# Substitutions in a minibinder against CsgG

A methionine projects from a short helix of CsgG, the bacterial curli production assembly/transport component, beside a strand whose backbone is available for pairing. Together, helix and strand form the core of the site for a 68-residue minibinder.

Target sequence: MYRRGFLLALMFAVAGCGTTQMSVTGTGPVQTVSRLAIAPGSGVFGDALAVELFNSGLTIIDANQATTLVGRAGLSDFEITSTAGYSALQQSGIDAVLTVRSVDAEDGTPESASIRVNSTADGSVLAGVTWQNGWGGQRGSIADRTMRKNLSDATRDIAAEIMTRIKAP

Starting binder: MIIYKYETDKGSYVILTREEKEGEVVYSVIFKQVFDPDNPFYVRLENYAFDTLEEAEKQVEKLKKEIQ

This is the structural model for those sequences.
């Protein structure tokens, strides 16, 4: 019992307690994000991630609504992530913008994704995540079928990481 | 079940697990890399699954090098 279980417990305690506190003392922005817009082009992955962020307590402004809001300021949809776009969204009460780029495998499961959350106040990055599904082994094996994350699992993991970087209302 | 874990001061980690699924053993490698926890910060998440321990251990060694 000492060989594996005890060593794992000791390593867990030491690693969890002392060294991760450095990230807590950092100067990175701590911003409450209540209303978050989805940038156009974020696709089905971005929509699924937005559902997980909604479940975490955020109000979600979809890409069509965001486009309408910046259009009132005379901006096009691809200007949403510009300085002027952030300013227009902030004036409409939106705190941050979610941008997602993703690649799907041929079977439609997600293969990789790149995610950013930018503050509308100054355009700064509040959270950045890259995510990748990997596997080793035969196609159709138990490992391939059961351990590759589907869209729901992938977006849930990413949302959890984002929520450690922002303050929900 | 976790059979190996390597974790850094920044909060990056590589975790090797062994599970039984549908009567077969599956090995997972769970990876998180924290580049700059203070400003700006990015997180890289990777999840791998393998049929054999040898394959999983090779991936663990590759990923450990990236976060050392």
């Amino acid at each position: 019992m000492y060989r594996r279980g005890f060593l794992l417990a000791l390593m867990f305690a030491v690693a969890g307690c002392g060294t991760t506190q450095m990230s807590v003392t950092g100067t990175g922005p701590v911003q409450t994000v209540s209303r978050l817009a989805i940038a156009p082009g974020s696709g089905v992955f971005g929509d699924a991630l937005a559902v997980e962020l909604f479940n975490s307590g955020l109000t979600i402004i979809d890409a069509n609504q965001a486009t309408t809001l910046v259009g009132r300021a005379g901006l096009s949809d691809f200007e949403i992530t510009s300085t002027a776009g952030y300013s227009a969204l902030q004036q409409s009460g939106i705190d941050a913008v979610l941008t997602v780029r993703s690649v799907d495998a041929e079977d439609g499961t997600p293969e990789s994704a790149s995610i950013r959350v930018n503050s509308t106040a100054d355009g700064s990055v509040l959270a950045g995540v890259t995510w990748q599904n990997g596997w080793g082994g035969q196609r159709g094996s138990i490992a391939d079928r059961t351990m590759r994350k589907n869209l729901s699992d992938a977006t849930r993991d990413i949302a959890a990481e984002i929520m450690t970087r922002i303050k929900a209302p | 079940m976790i059979i190996y874990k390597y974790e850094t001061d920044k909060g990056s980690y590589v975790i090797l697990t062994r599970e039984e699924k549908e009567g077969e053993v599956v090995y997972s490698v769970i990876f998180k890399q924290v580049f700059d926890p203070d400003n700006p910060f990015y997180v890289r998440l990777e999840n791998y699954a393998f049929d054999t321990l040898e394959e999983a251990e090779k991936q663990v060694e590759k990923l450990k090098k990236e976060i050392q």

Every structure and outcome here is computed rather than measured, with effects on binding inferred from models of the complex. Each mutant is made from, and compared with, the best design so far, called the incumbent. Residues numbered above 68 belong to the target, and lower numbers belong to the binder unless marked otherwise.

At the start, the binder's fourth strand pairs with the target from Gly128 to Gly136, while its second and third strands cover the helix bearing Ile142 and Met147.

Mutant 1. E46D shortens a fourth-strand glutamate that grazes Gln132. Predicted affinity is lower. The model finds no reliable placement for the binder, and so faint a contact hardly explains why. Aspartate's poor tendency to form strands may contribute.

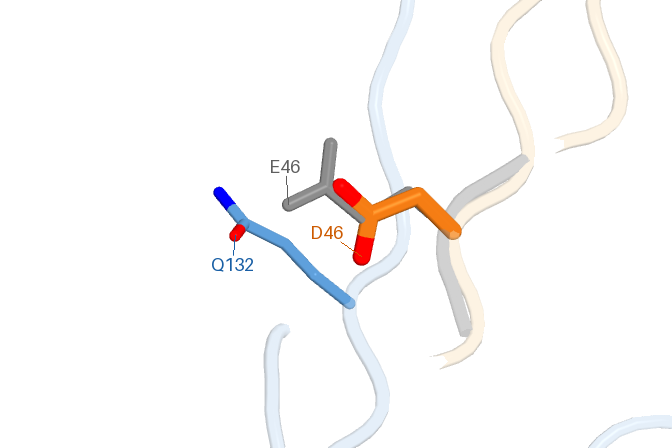
E46D near target Gln132, laid onto the incumbent's pose, with the old side chain gray, the new one orange and target residues blue. Throughout, dashed lines are the polar contacts of just the one model drawn; the discussion ignores those that don't recur across predictions.

Mutant 2. K21V+V43R replaces a second-strand lysine resting on Met147 and a fourth-strand valine that touches Glu161 and pairs with Gly128 and Thr130. The calculation disfavors the pair. No dependable complex emerges. Arginine may crowd the paired strands, although its effect cannot be separated from the loss of the lysine.

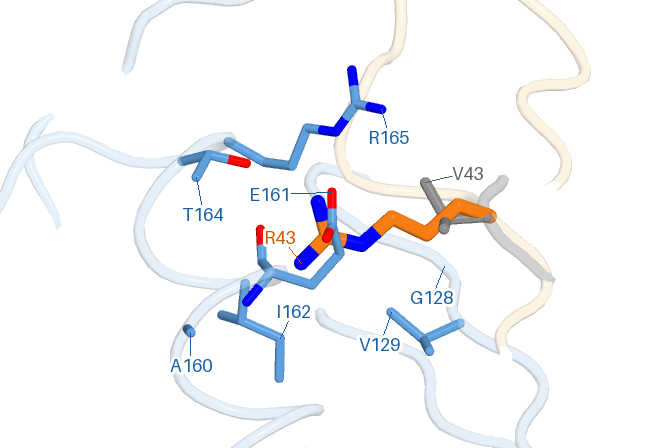
V43R laid onto the incumbent's pose, near target Gly128, Val129, Glu161 and Arg165.

Mutant 3. N39P alters a loop residue with no lasting target contact. The substitution is expected to enhance affinity and is carried forward. The binder shifts, yet Pro39 makes no steady contact either. Proline restricts the backbone, so it may stiffen the loop leading into the fourth strand.

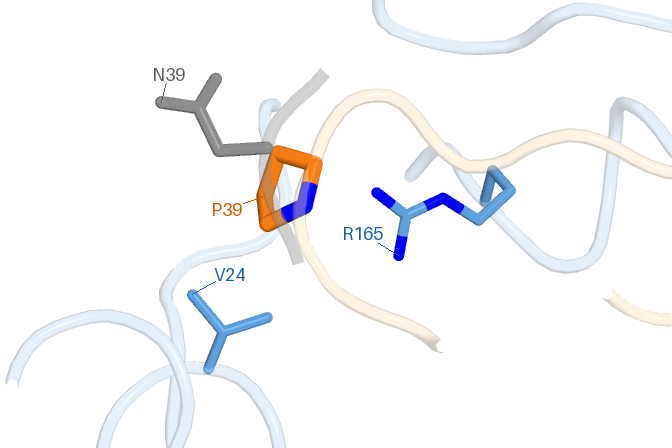
N39P with target Val24 and Arg165.

Mutant 4. S28Y+E46Q+D51Y changes Ser28 and Glu46, which brush Met147 and Gln132 respectively, and loop residue Asp51, which hydrogen-bonds to Ser141 and the Gln138 backbone. By the model, this mutant is far less likely to bind. Its placement is uncertain. A tyrosine ring would probably fit poorly in Asp51's small polar site, but any of the substitutions could contribute.

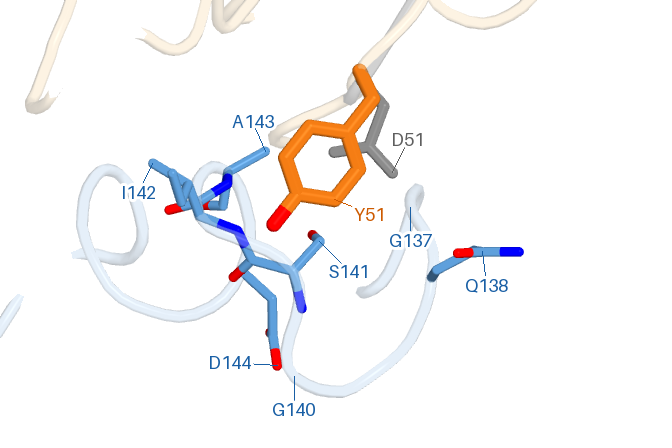
D51Y laid onto the incumbent's pose, near target Gln138, Ser141 and Ala143.

Mutant 5. K32R+E46I exchanges a third-strand lysine, salt-bridged to Glu161, and the glutamate grazing Gln132. Predicted affinity is much higher, and both substitutions join the incumbent. Arg32 keeps the bridge and Ile46 lies against Gln132. As the binder shifts, Asn47 and Asp51 gain hydrogen bonds to the backbones of Met147 and Ala143, respectively. Isoleucine, branched at its beta carbon, may steady the strand, but neither substitution is tested alone.

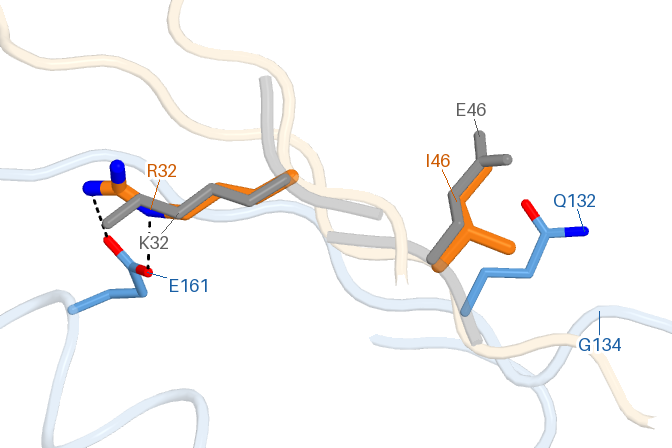
K32R+E46I with target Gln132, Gly134 and Glu161.

Mutant 6. K21I+I46H+D51P replaces Lys21, against Thr146 and Met147; Ile46, against Gln132; and Asp51, bonded to Ser141 and Ala143. The combination is strongly disfavored by the calculation. Ile21 meets Ile142 and Thr146, and His46 adds a bond to the Asn133 backbone. However, Pro51 only skims Ala143, and Asn47 loses its pairing with Gln132. These losses plausibly outweigh the gains, which include new backbone bonds to Trp135.

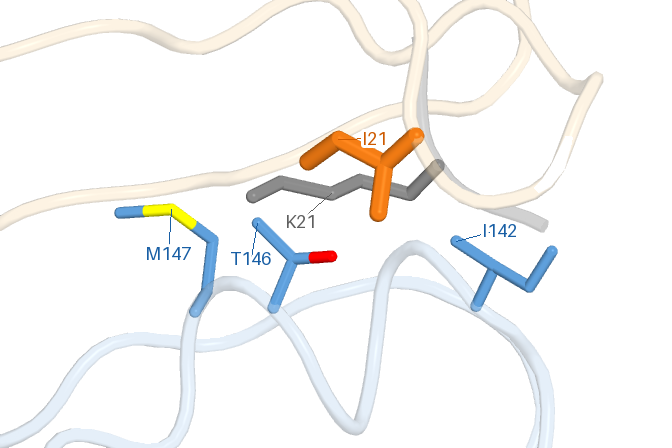
K21I with target Ile142, Thr146 and Met147.

Mutant 7. D51T changes only the aspartate bonded to Ser141 and the Ala143 backbone. It is expected to reduce affinity sharply. Thr51 merely brushes Ile142 and Ala143, and the shifted binder loses contacts elsewhere, including that of Ile46 with Gln132. The carboxylate, able to accept several hydrogen bonds, appears to anchor this end of the strand as a hydroxyl cannot.

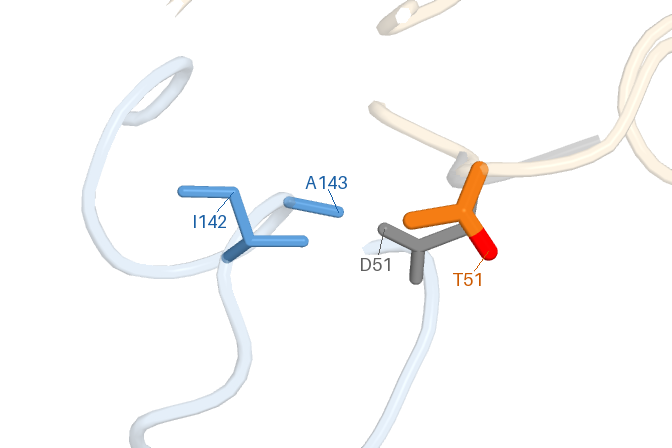
D51T with target Ile142 and Ala143, the old binder laid onto the new pose.

Mutant 8. R44W+N47L replaces Arg44, in slight contact with Thr130, and Asn47, which pairs with Gln132 and Gly134, bonds to the Met147 backbone and touches Lys149. Predicted affinity is far lower. The binder docks differently, with Trp44 against target Leu10, Met11 and Ser23, and Leu47 paired with target Thr20. Two new hydrophobic side chains may encourage this competing arrangement.

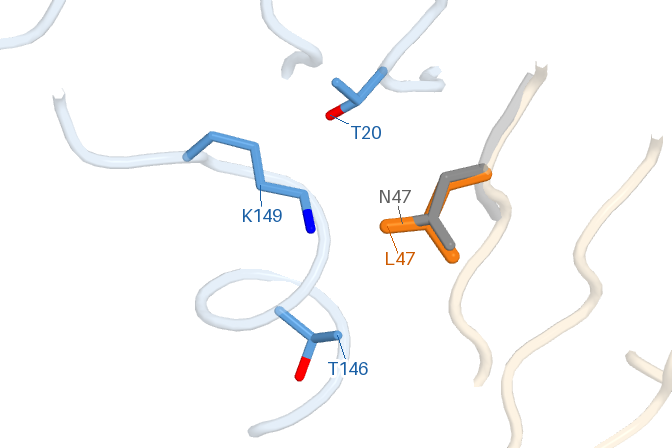
N47L with target Thr20, Thr146 and Lys149, the old binder laid onto the new pose.

Mutant 9. F41M+N47L+D51G removes the hydrogen-bonding side chains of Asn47 and Asp51, along with Phe41, a loop residue paired with Gly128 and resting on Arg165. The model makes binding much less likely. Met41 has only glancing contacts, Gly51 has no steady ones, and Leu47 touches Met147 but again pairs with target Thr20. Losing both polar side chains probably loosens the strand's alignment.

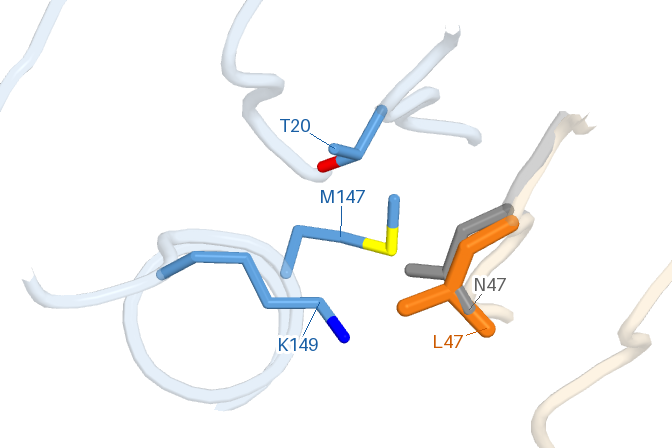
N47L with target Thr20, Met147 and Lys149, the old binder laid onto the new pose.

Mutant 10. L45R+F50Q replaces Leu45, nestled among Val129, Trp131, Asp157 and Glu161, and Phe50, which covers Gly136. The calculation heavily disfavors this mutant. Arg45 forms salt bridges with Asp157 and Glu161, but in a different docking that pairs it with target Met22, and Gln50 holds no contact. Charge pairing seems a poor replacement for the original nonpolar fit.

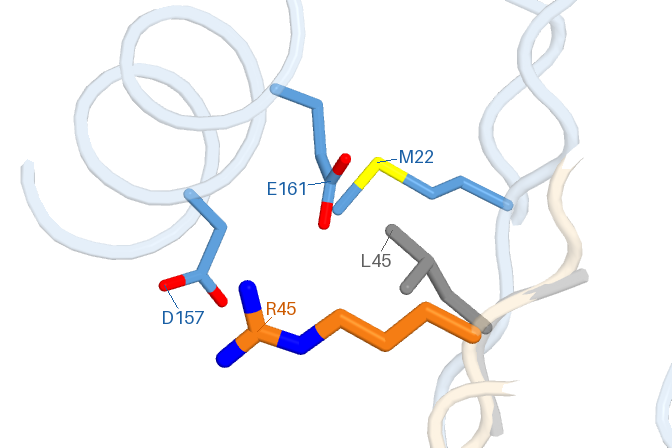
L45R with target Met22, Asp157 and Glu161, the old binder laid onto the new pose.

Mutant 11. R44N shortens the fourth-strand arginine that just reaches Thr130. A large reduction in affinity is expected. The complex cannot be modelled reliably, which the old contact does not explain. Asparagine may support the strand less well, or the positive charge may matter.

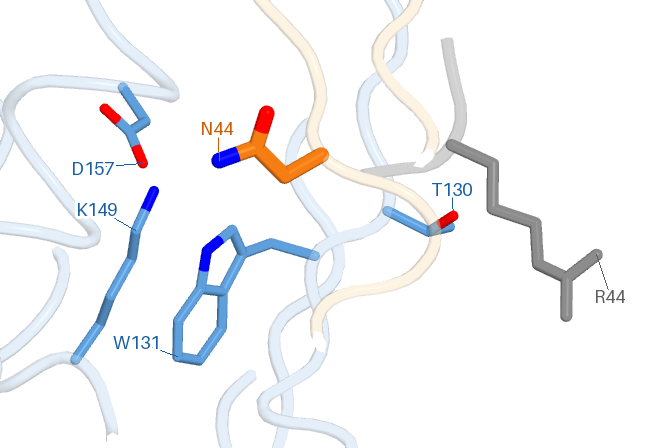
R44N laid onto the incumbent's pose, with target Thr130, Trp131, Lys149 and Asp157.

Mutant 12. P40L+Y42S+N47E alters Pro40, against Val125; Tyr42, which covers Gly128 and hydrogen-bonds to Thr130; and Asn47, paired with Gln132 and Gly134. Predicted affinity falls steeply. Glu47 forms a salt bridge with Lys149 but pairs with target Thr20, while Leu40 grazes target Thr27 and Ser42 meets target Thr25. Each mutant lacking Asn47 has changed strand partners, suggesting that it helps set the alignment, though none isolates it.

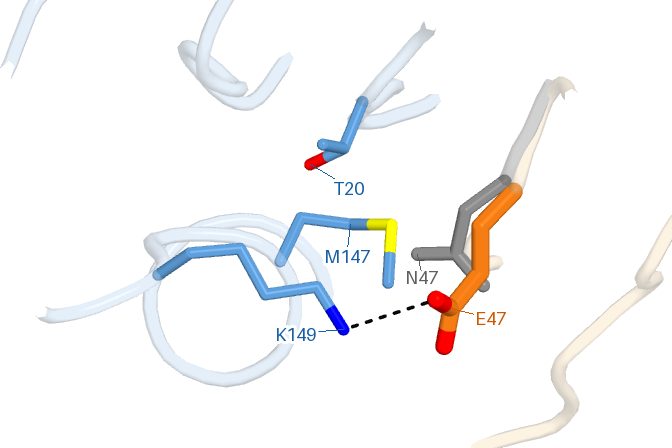
N47E with target Thr20, Met147 and Lys149, the old binder laid onto the new pose.

Mutant 13. I30K+D36E+E55A changes residues in the third strand, a loop and the helix, none in steady contact with the target. The calculation favors the mutant, which becomes the incumbent. Lys30 forms a salt bridge with Asp157, while Glu36 and Ala55 stay unengaged. In the shifted complex, Glu24 bridges to Arg145 and Arg44 bonds to Gln132, although several contacts with Met147 disappear. The added charge pairs are a plausible cause, but credit belongs to the set.

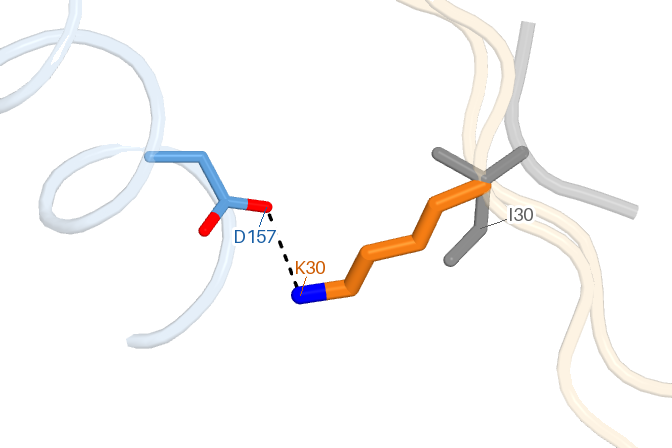
I30K with target Asp157.

Mutant 14. F41D+V43M+D51I replaces Phe41, now against target Gly28; Val43, beside Glu161; and Asp51, now bonded to Gln138, Ser141 and Ala143. Binding is far less likely, by the model. No trustworthy arrangement is found. Isoleucine cannot supply the carboxylate's hydrogen bonds, and D51T suggests that this loss alone could suffice.

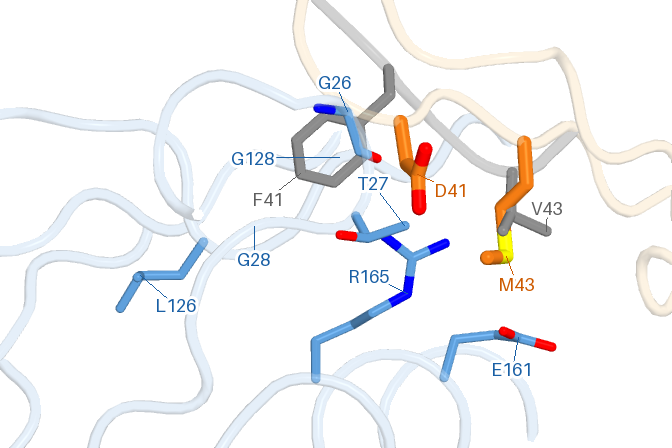
F41D+V43M laid onto the incumbent's pose, near target Gly28, Gly128, Glu161 and Arg165.

Mutant 15. R32A+R44E removes Arg32, bridged to Glu161 though close to the like-charged Arg165, and Arg44, bonded to Gln132. Predicted affinity is much lower. The binder has no well-defined position. Removing two positive charges and adding a negative one probably suits the acidic Asp157 and Glu161 poorly.

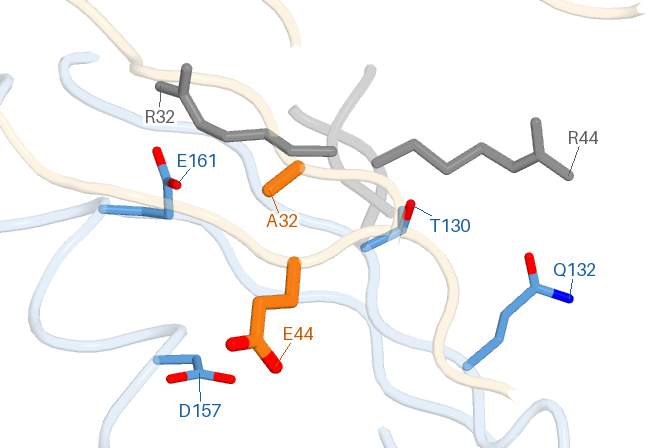
R32A+R44E laid onto the incumbent's pose, with target Thr130, Gln132, Asp157 and Glu161.

Mutant 16. I46L swaps the isoleucine lying against Gln132 for its isomer. This is expected to reduce affinity greatly. Leu46 still touches Gln132, but the binder shifts, Arg44 loses its bond to Gln132, and Ala49 loses its backbone bonds to Trp135 and Gly137. Hydrophobicity alone seems insufficient here; branching next to the backbone may help keep the strand extended.

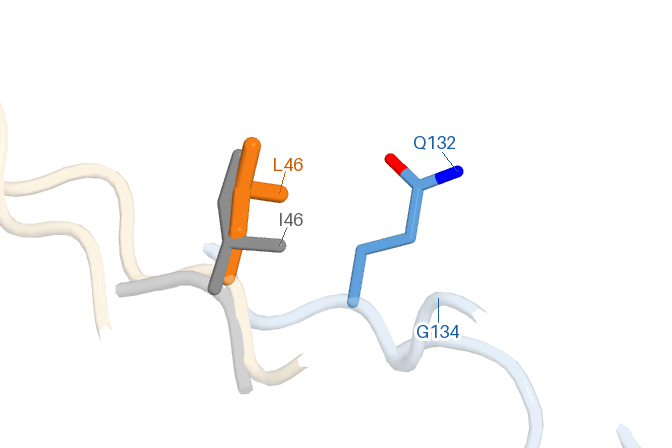
I46L with target Gln132 and Gly134.

Mutant 17. E22I+F41D+V43A changes loop residue Glu22, which touches Ile142 and bridges to Arg145, together with Phe41 on target Gly28 and Val43 beside Glu161. Predicted affinity is essentially unchanged, and the incumbent stays. Ile22 loses its contacts, and Glu24 also parts from Arg145. Meanwhile, Asp41 pairs with Gly128 and bridges to Arg165, and Ala43 preserves the valine's backbone bonds. Gains at one end may offset losses at the other.

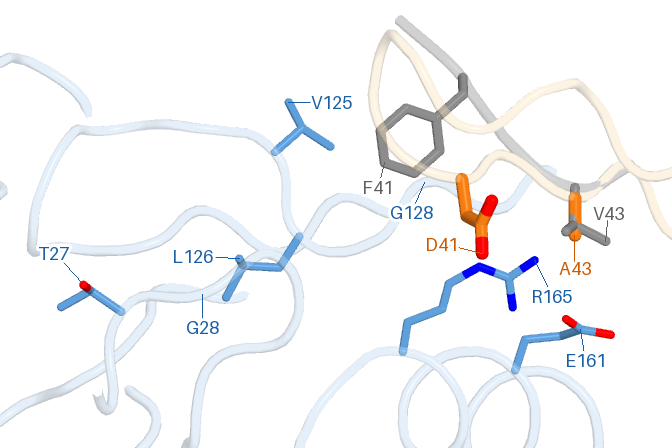
F41D+V43A near target Gly28, Gly128, Glu161 and Arg165.

Mutant 18. R32K+P39G+A49P alters Arg32, bridged to Glu161; the noncontacting Pro39; and Ala49, which pairs with Trp135 and Gly137 and tucks against Ala143, Thr146 and Met147. The calculation strongly disfavors the result. Lys32 retains the bridge and Gly39 remains unengaged. Pro49 still meets the target helix but loses the pairing, as might be expected of a residue without an amide hydrogen. Glycine may also loosen the loop.

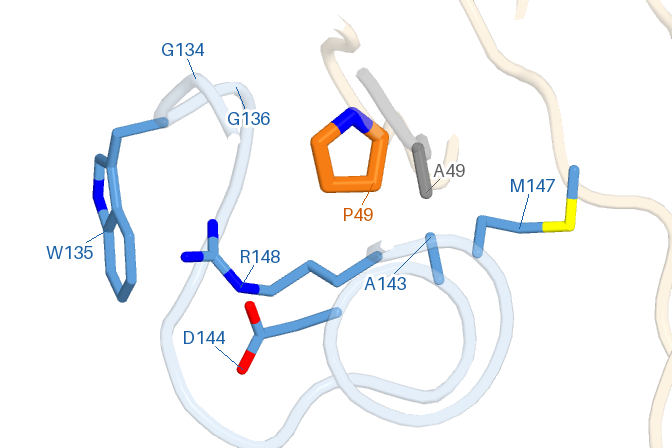
A49P near target Trp135, Ala143, Asp144, Met147 and Arg148.

Mutant 19. E22D+R44P shortens the glutamate that meets Ile142 and Arg145 and replaces the arginine bonded to Gln132. By the model, the mutant is much less likely to bind. It yields no reliable complex. Proline probably distorts the pairing strand, and the shorter acid may reach Arg145 less easily.

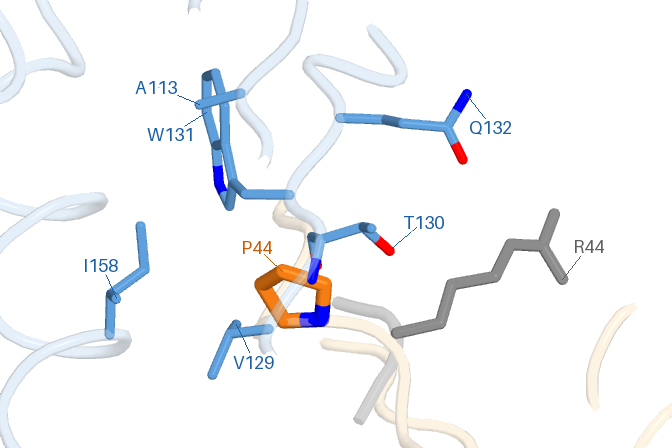
R44P laid onto the incumbent's pose, near target Val129, Thr130, Trp131 and Gln132.

The best design overall is mutant 13, which carries I30K+K32R+D36E+N39P+E46I+E55A and has far higher predicted affinity than the starting binder.

Final sequence: MIIYKYETDKGSYVILTREEKEGEVVYSVKFRQVFEPDPPFYVRLINYAFDTLEAAEKQVEKLKKEIQ

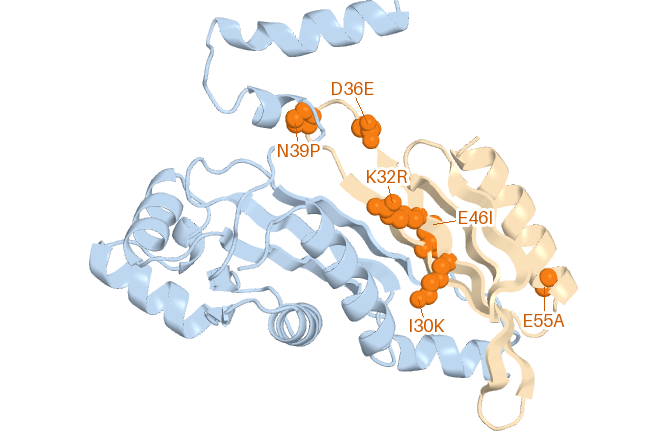
The final complex, with the target pale blue, the binder pale orange and side chains that differ from the start as orange spheres.

The predictions favor a binder whose fourth strand pairs with the target from Gly128 to Gly137, through the backbones of residues 43, 45, 47 and 49. Along it they favor a small side chain at 43, leucine at 45 against Val129 and Trp131, asparagine at 47 and alanine at 49, although these preferences come from combined substitutions. Single substitutions give firmer support to proline in the loop at 39, arginine over asparagine at 44, isoleucine over leucine at 46, and aspartate at 51, where it bonds to Ser141 and the nearby backbone.

Around this strand, the favored design matches the target's charges, with Lys30 and Arg32 facing Asp157 and Glu161, and Glu22 and Glu24 facing Arg145. The calculations argue against proline within the pairing strand, against every tested replacement of Asp51, and against new salt bridges or hydrophobic contacts that come at the cost of the strand's alignment.